# Side-chain requirements for a nanobody against a TetR-family regulator

The target was a bacterial transcriptional regulator of the TetR family, possibly represented by a single domain.

Target sequence: MASGSYEITDKRILESGKKLFLKNGYERTNLRDLCRAAGVTTGAFYRHFEDKASLFTALVEEAANGLLAKFDRAEEECFDFIGAGNTEEVWRVSSETITAFIHYIYAHFEEFKLILCCSGGTKYSDYIDWLVERELRSTYRMFDLLDQKSVPYHRIAGQELHMILHAYYACLFETVLHDFSREEALDSARSLSEFFSAGWRKILRI

The binding site was largely helical and mixed aromatic residues with acidic and basic ones.

Starting nanobody (VHH): DVQLQASGGGSVQAGGSLRLSCVASQNIFRLNEMGWYRQVPGSQRERVALIFYRGTDLAGSVEGRFTISRDNAKNSIYLQMNNLKPEDSAVYYCRASDFGEYWGQGTQVTVSS

Here is the predicted structure of the unmutated complex.
Amino acid sequence: MASGSYEITDKRILESGKKLFLKNGYERTNLRDLCRAAGVTTGAFYRHFEDKASLFTALVEEAANGLLAKFDRAEEECFDFIGAGNTEEVWRVSSETITAFIHYIYAHFEEFKLILCCSGGTKYSDYIDWLVERELRSTYRMFDLLDQKSVPYHRIAGQELHMILHAYYACLFETVLHDFSREEALDSARSLSEFFSAGWRKILRI
Amino acid sequence: DVQLQASGGGSVQAGGSLRLSCVASQNIFRLNEMGWYRQVPGSQRERVALIFYRGTDLAGSVEGRFTISRDNAKNSIYLQMNNLKPEDSAVYYCRASDFGEYWGQGTQVTVSS
């Protein structure tokens, strides 16, 4: 049956791709070897995916976009609190957000392993930079809102912001790079939240 | 640097249909996401529909009436809008994400009762 066969073939290609990308990385995974491992021809592969990069995207995009969506939700909540004059609540949102990130990352652990460790040669090799740039833009919007509300703070240079934000995400993703258990990652996230919150309060004087 | 050209807006009676198109200057497969937002004067832009490589996401207010799709050969995405209501009247914007955020120029949709 064509639809049943298509779905079975799709699943085999996805499973083969995930396994080989996790083992060898994206660049070192040969399409012919991937198709052979999946038990499909290259013609069958092209009925499902435009190329190897499309397969990698299909494997990780839900996880990647889901984490960005959690960032956006947290950002909106922070801006609502600042707008309502409750700037102190931003720190509680930040603490809850890193915990939610860890739960999400561990629900999609293999996908984040692919993104962080196996994505050389794909657009996902820059994923941490995507998060940092998104947070940087969010931080500038937060500064503008603080200015509008006449909330005093110390504005720091954009280069310093970038460095600190990058350090934050690098620390967060050490949990994946070094295969922490979910419990170890949650413990680490709590420590990271305390560390970075204290640092931000000191630097921004808020 | 991604450039987006949106088209297909216009005026239609309630219950009618329109199809919006957005052409990207780059291969849309390489973009993280594309989608449609809409804005009425005095309000923030609101998300209408997103499209990923294998997935879509539709706002609850348009679910069942709007469909988002793509044509990789034309570097285009489409928003098929059926059973249009006066509250769907807005300027519709195509948006793409990569390392930056890119917006097309808006296209006006007007639904008369």

In the starting model, the binder's CDR1 lay against target residues including N65, K123 and W130. CDR2 reached target D10 and the stretch from H48 to N65, while CDR3 met target D126 and W130. Residues were numbered sequentially along each chain, without an antibody numbering scheme.

All structures and binding outcomes were computed predictions, and none was measured. Each step changed the parent, meaning the best binder so far, and was judged against it.

## 1. Y53S

Y53S, in CDR2, was predicted to impair binding. The tyrosine had rested against target F49, S54, T57 and A58, with a backbone hydrogen bond to E61. The variant could not be placed reliably, probably because serine was too small to cover this surface.

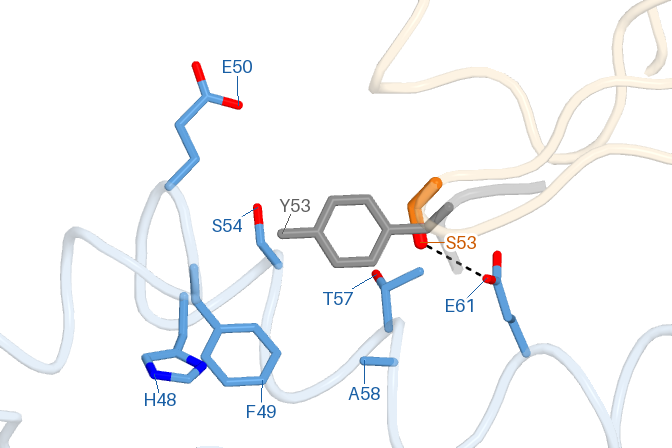
Y53S near target F49, S54, T57 and A58, with the old side chain gray, the new one orange and target residues blue. Here and below, any dashes link polar atoms that lie close in one sampled model; some don't hold up in repeat predictions, and the text doesn't count them.

## 2. R30W

The CDR1 change R30W was expected to reduce affinity sharply. The arginine had hydrogen-bonded to target K123 through its backbone, which tryptophan could in principle also do. That contact therefore did not explain why the variant lacked a dependable binding mode.

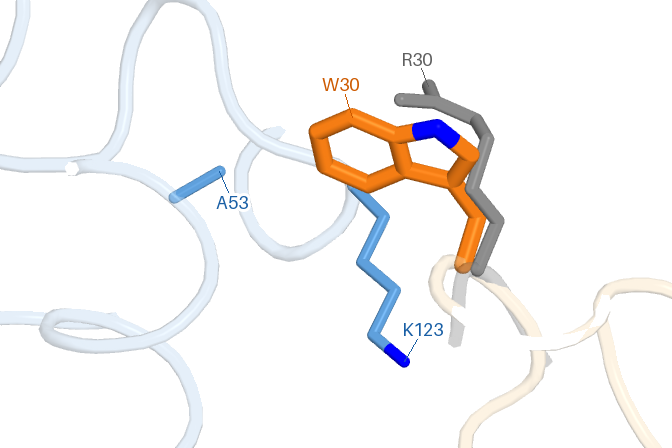
R30W overlaid on the parent's pose, near target A53 and K123.

## 3. F29T and N32I

Together, F29T and N32I in CDR1 were predicted to be advantageous, and both were carried forward. Binder position 29 gave up packing against target A53 and S54 and only grazed K123. Position 32 lost its hydrogen bond to target N65 but stayed against W130.

Elsewhere, binder E33 and E101 gained salt bridges to target R134 and R137, respectively, and binder F99 reached target D129. The gain may have come from this resettling of the loops, although neither change could be credited alone.

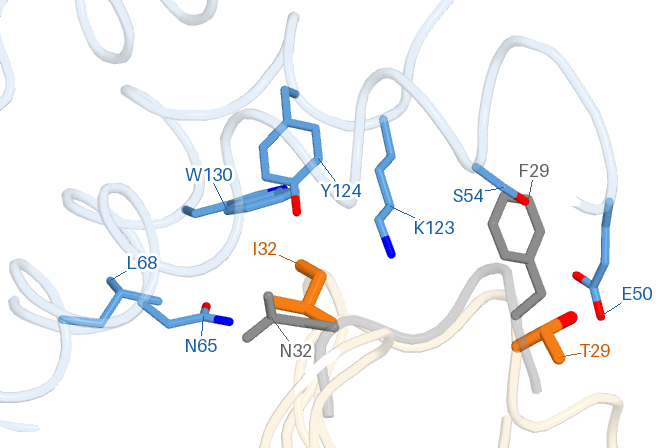
F29T and N32I with target S54, N65, K123 and W130.

## 4. E33V and E101K

Combining E33V in CDR1 with E101K in CDR3 was predicted to be severely damaging. The glutamates had paired with target R134 and R137, and no reliable complex emerged without them. Removing both negative charges and adding a positive one probably suited this basic patch poorly.

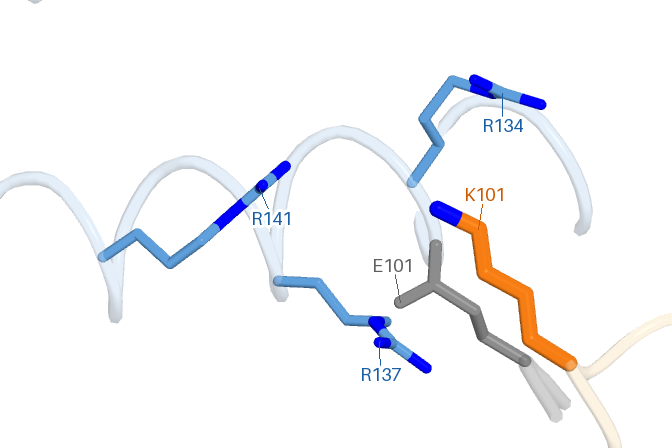
E101K with target R134, R137 and R141.

## 5. F99H

F99H, in CDR3, was expected to reduce affinity greatly. Phenylalanine had lain against target D126, D129, W130 and E133, its backbone hydrogen-bonded to R137. The variant's placement was uncertain, suggesting that a smaller, more polar ring could not sustain this packing.

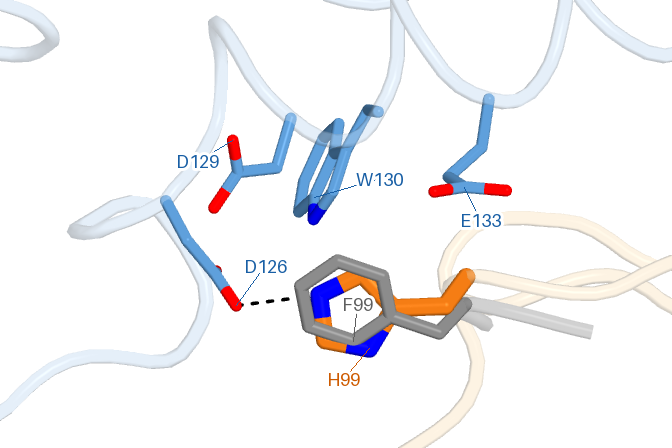
F99H with target D126, D129, W130 and E133.

## 6. E33W

Binding was predicted to be strongly impaired by E33W. The salt bridge to target R134 gave way to glancing contacts with N65, L68 and W130, and binder F99 left target D129. Binder E101 now paired with target R134 and binder F52 met target E61, but these gains apparently did not compensate.

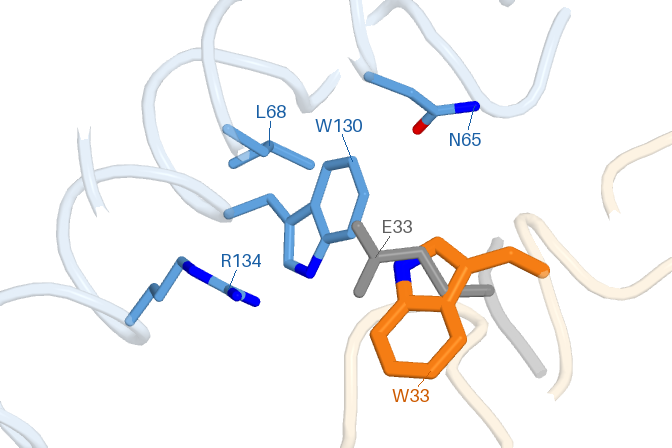
E33W among target N65, L68, W130 and R134.

## 7. Y53K

Y53K was predicted to be highly damaging. The parent's tyrosine had covered target S54, T57 and A58, whereas the variant found no convincing position. As with serine, the likely deficit was the loss of a broad ring against the helix.

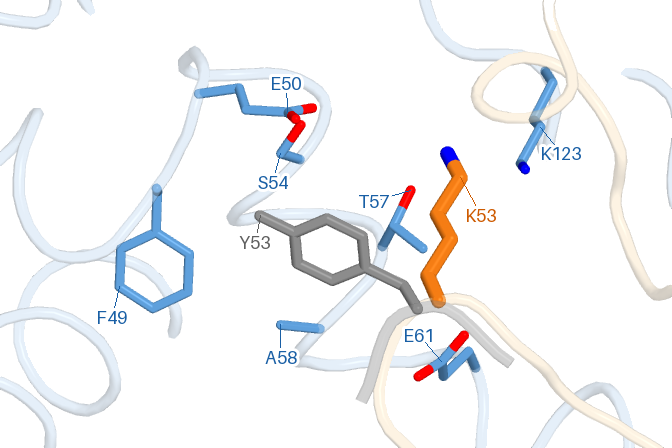
Y53K superimposed on the parent's pose, beside target S54, T57, A58 and E61.

## 8. E33D

E33D was expected to reduce affinity. Aspartate preserved the charge but lost the salt bridge to target R134 and merely brushed N65. Being one methylene shorter, it probably could not reach the arginine.

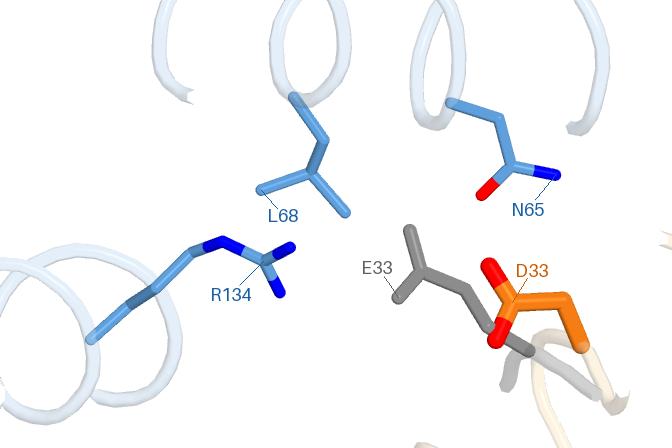
E33D with target N65, L68 and R134.

## 9. F99W

F99W was predicted to impair binding severely. Tryptophan retained target D126 and W130 and added K123, but lost D129, E133 and the backbone hydrogen bond to R137. Although binder F52 gained contact with target E61, binder E33 lost its salt bridge to target R134. The larger ring appeared to shift the interface beyond its own site.

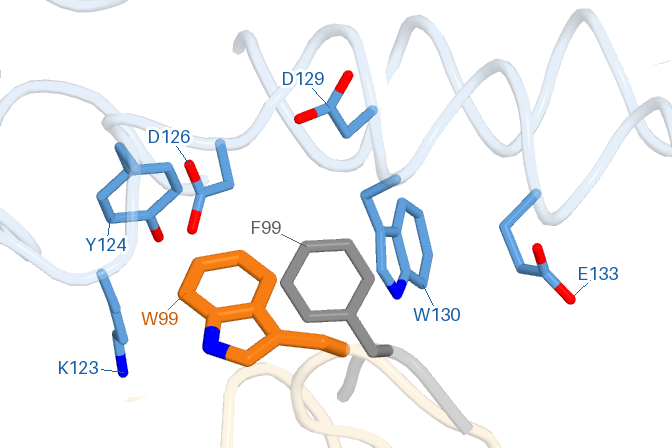
F99W with target K123, D126, D129, W130 and E133.

## 10. L31Y

L31Y, in CDR1, was expected to enhance affinity and became part of the parent. Both leucine and tyrosine made a backbone hydrogen bond to target K123, so the contacts left the improvement unexplained.

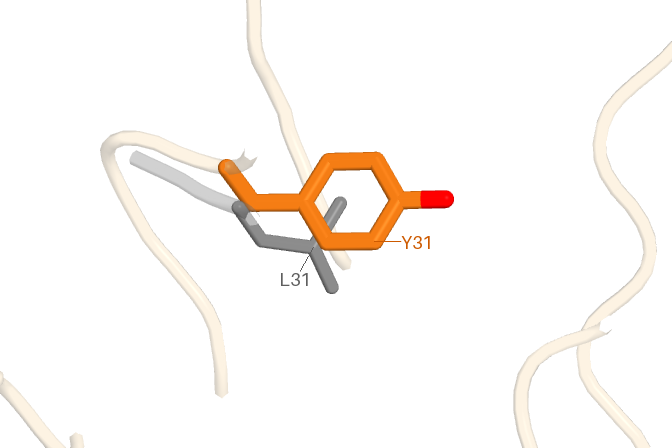
L31Y, with no target residue near enough to be drawn.

## 11. R54S

The CDR2 change R54S was predicted to be very damaging. Arginine had formed a salt bridge with target D10, hydrogen-bonded to the H48 backbone and leaned on F49, while its own backbone bonded to target E61. Serine had neither the reach nor the charge, which plausibly explained the poorly defined complex.

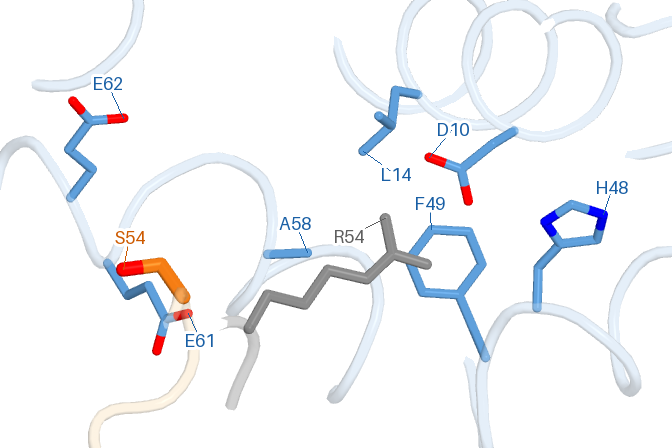
R54S overlaid on the parent's pose, near target D10, H48, F49 and E61.

## 12. F52D and R54N

Affinity was expected to be greatly reduced by F52D with R54N, both in CDR2. The pair removed a ring that had rested on target N65 and the arginine that had paired with target D10, and no trustworthy placement remained. An aspartate near target E61 may have added repulsion, but the two effects were not separable.

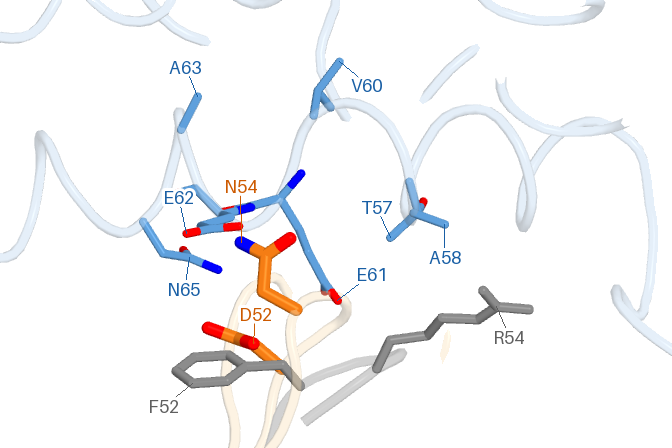
F52D and R54N laid onto the parent's pose, near target E61, E62 and N65.

## 13. S97T

S97T, in CDR3, was predicted to improve binding and was retained. Serine had made no consistent contact, and threonine only skimmed target R134. However, binder I32 gained a backbone hydrogen bond to target N65, so the added methyl group may have acted indirectly by adjusting the loops.

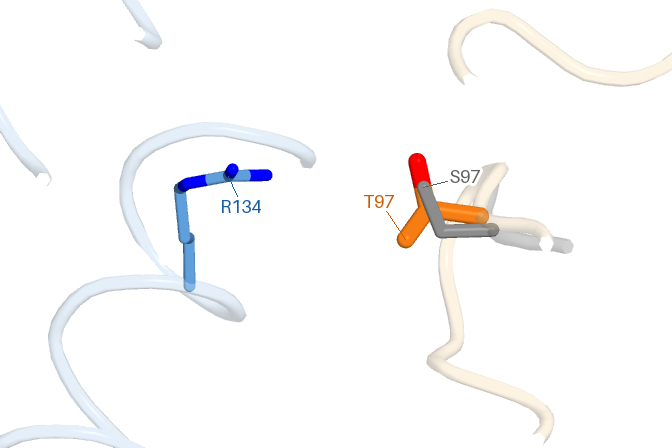
S97T beside target R134.

## 14. I32P and F99H

The pairing of I32P and F99H was predicted to be severely damaging. Both parent residues had pressed against target W130, and the variant could not be positioned with confidence. Proline may have distorted the backbone that bonded to target N65, but F99H had already been costly alone, leaving proline's share unknown.

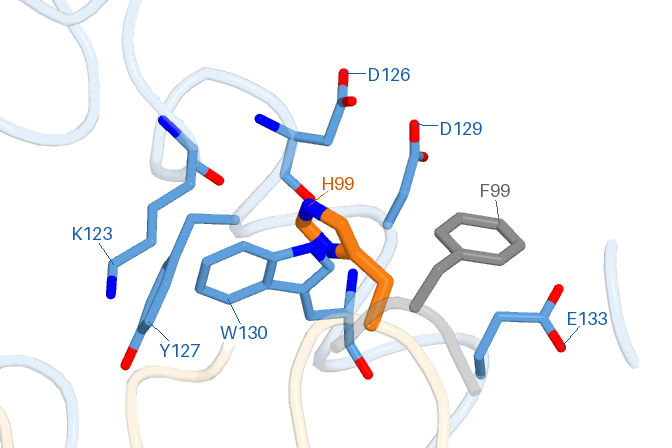
F99H superimposed on the parent's pose, near target D129, W130 and E133.

## 15. D98M

In CDR3, D98M was expected to reduce affinity steeply. Aspartate had made only marginal contact with target W130, too little to account for the loss of a well-defined complex. A role in shaping the loop was one possibility.

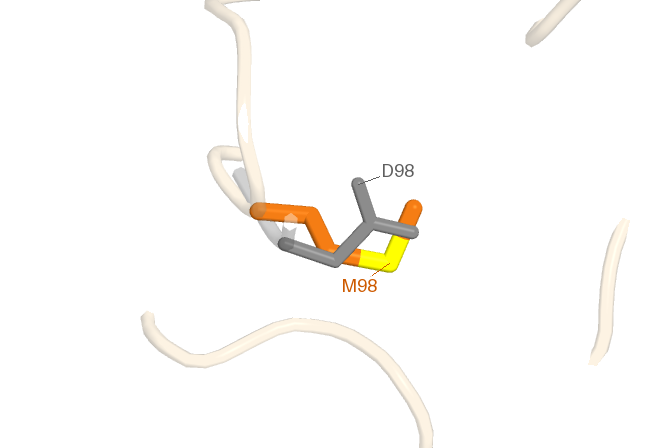
D98M, with no target residue close enough to show.

## 16. I32T

I32T was predicted to impair binding greatly. Isoleucine had sat against target W130 with its backbone bonded to N65, and the variant had no dependable placement. Threonine may have packed less well, although polarity alone was an incomplete explanation, since the original asparagine had also contacted target W130.

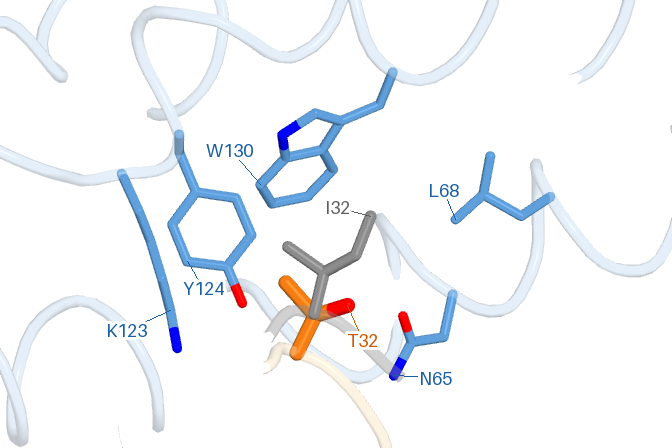
I32T with target N65, L68 and W130.

## 17. E33L

E33L was predicted to be strongly damaging. Glutamate had touched target L68 and paired with R134, despite the nearby negative charge of target D72. Leucine made no lasting contact, and binder F99 lost target D129, again pointing to the need for a carboxylate with sufficient reach.

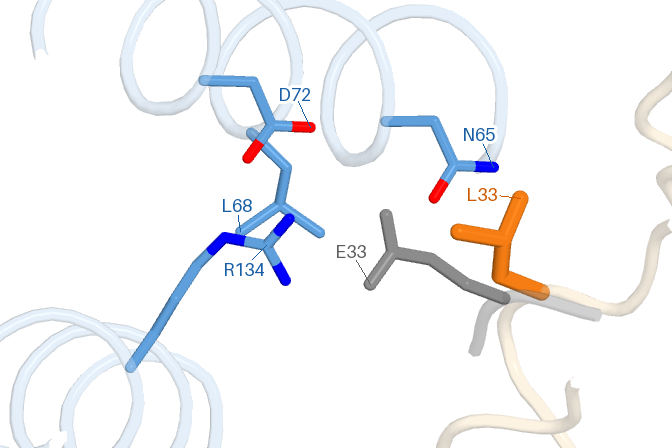
E33L with target L68, D72 and R134.

## 18. F52Y and R54W

F52Y together with R54W was expected to reduce affinity sharply. Binder F52 had lain against target E61 and N65, while binder R54 had engaged target D10, H48 and F49. The variant lacked a reliable binding mode, consistent with the other arginine replacements, although a cost from F52Y could not be excluded.

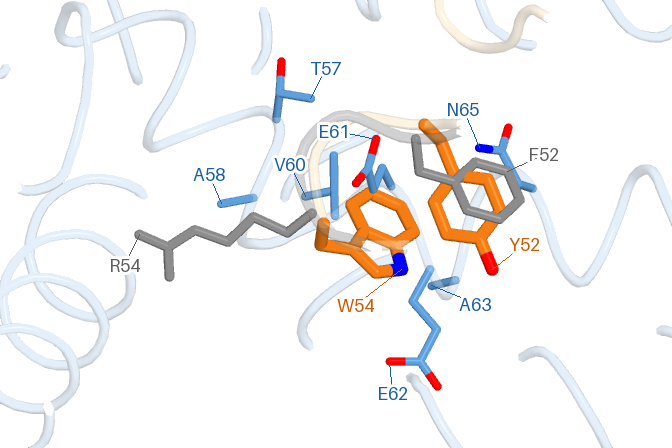
F52Y and R54W overlaid on the parent's pose, near target A58, E61 and N65.

## The final design and the target's preferences

The best design arose in step 13 and carried F29T, L31Y, N32I and S97T. It was predicted to bind far better than the starting nanobody, with a confidently modelled interface.

Final sequence: DVQLQASGGGSVQAGGSLRLSCVASQNITRYIEMGWYRQVPGSQRERVALIFYRGTDLAGSVEGRFTISRDNAKNSIYLQMNNLKPEDSAVYYCRATDFGEYWGQGTQVTVSS

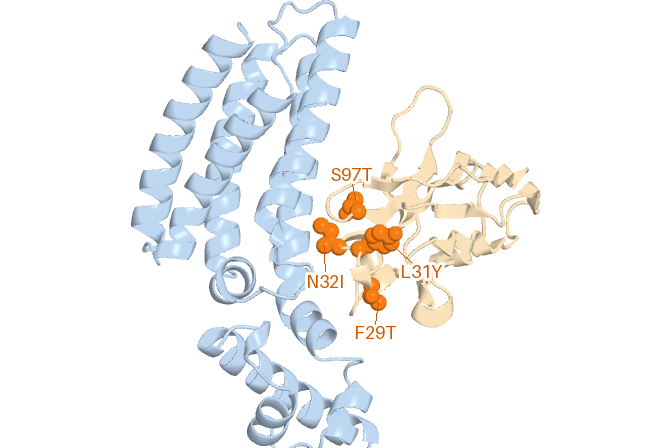
The final complex, with the target pale blue, the binder pale orange and side chains differing from the start as orange spheres.

The predictions favored a binder that engaged two regions of the target. In CDR2, they favored tyrosine at position 53 to cover target F49, S54, T57 and A58, and arginine at 54 to reach target D10 and H48. Around target W130 and R134, they favored isoleucine at binder position 32, the full length and charge of glutamate at 33, and phenylalanine at 99. Binder F52 and E101 also made contacts but were never changed alone. Binder Y31, T97 and D98 were preferred despite little side-chain contact, and T29 was tested only alongside I32.

The changes to avoid, according to these predictions, were those that shortened or neutralized the binder's salt-bridging side chains, removed the ring at 53, made the ring at 99 larger or more polar, or placed tryptophan at 30, threonine at 32 or methionine at 98.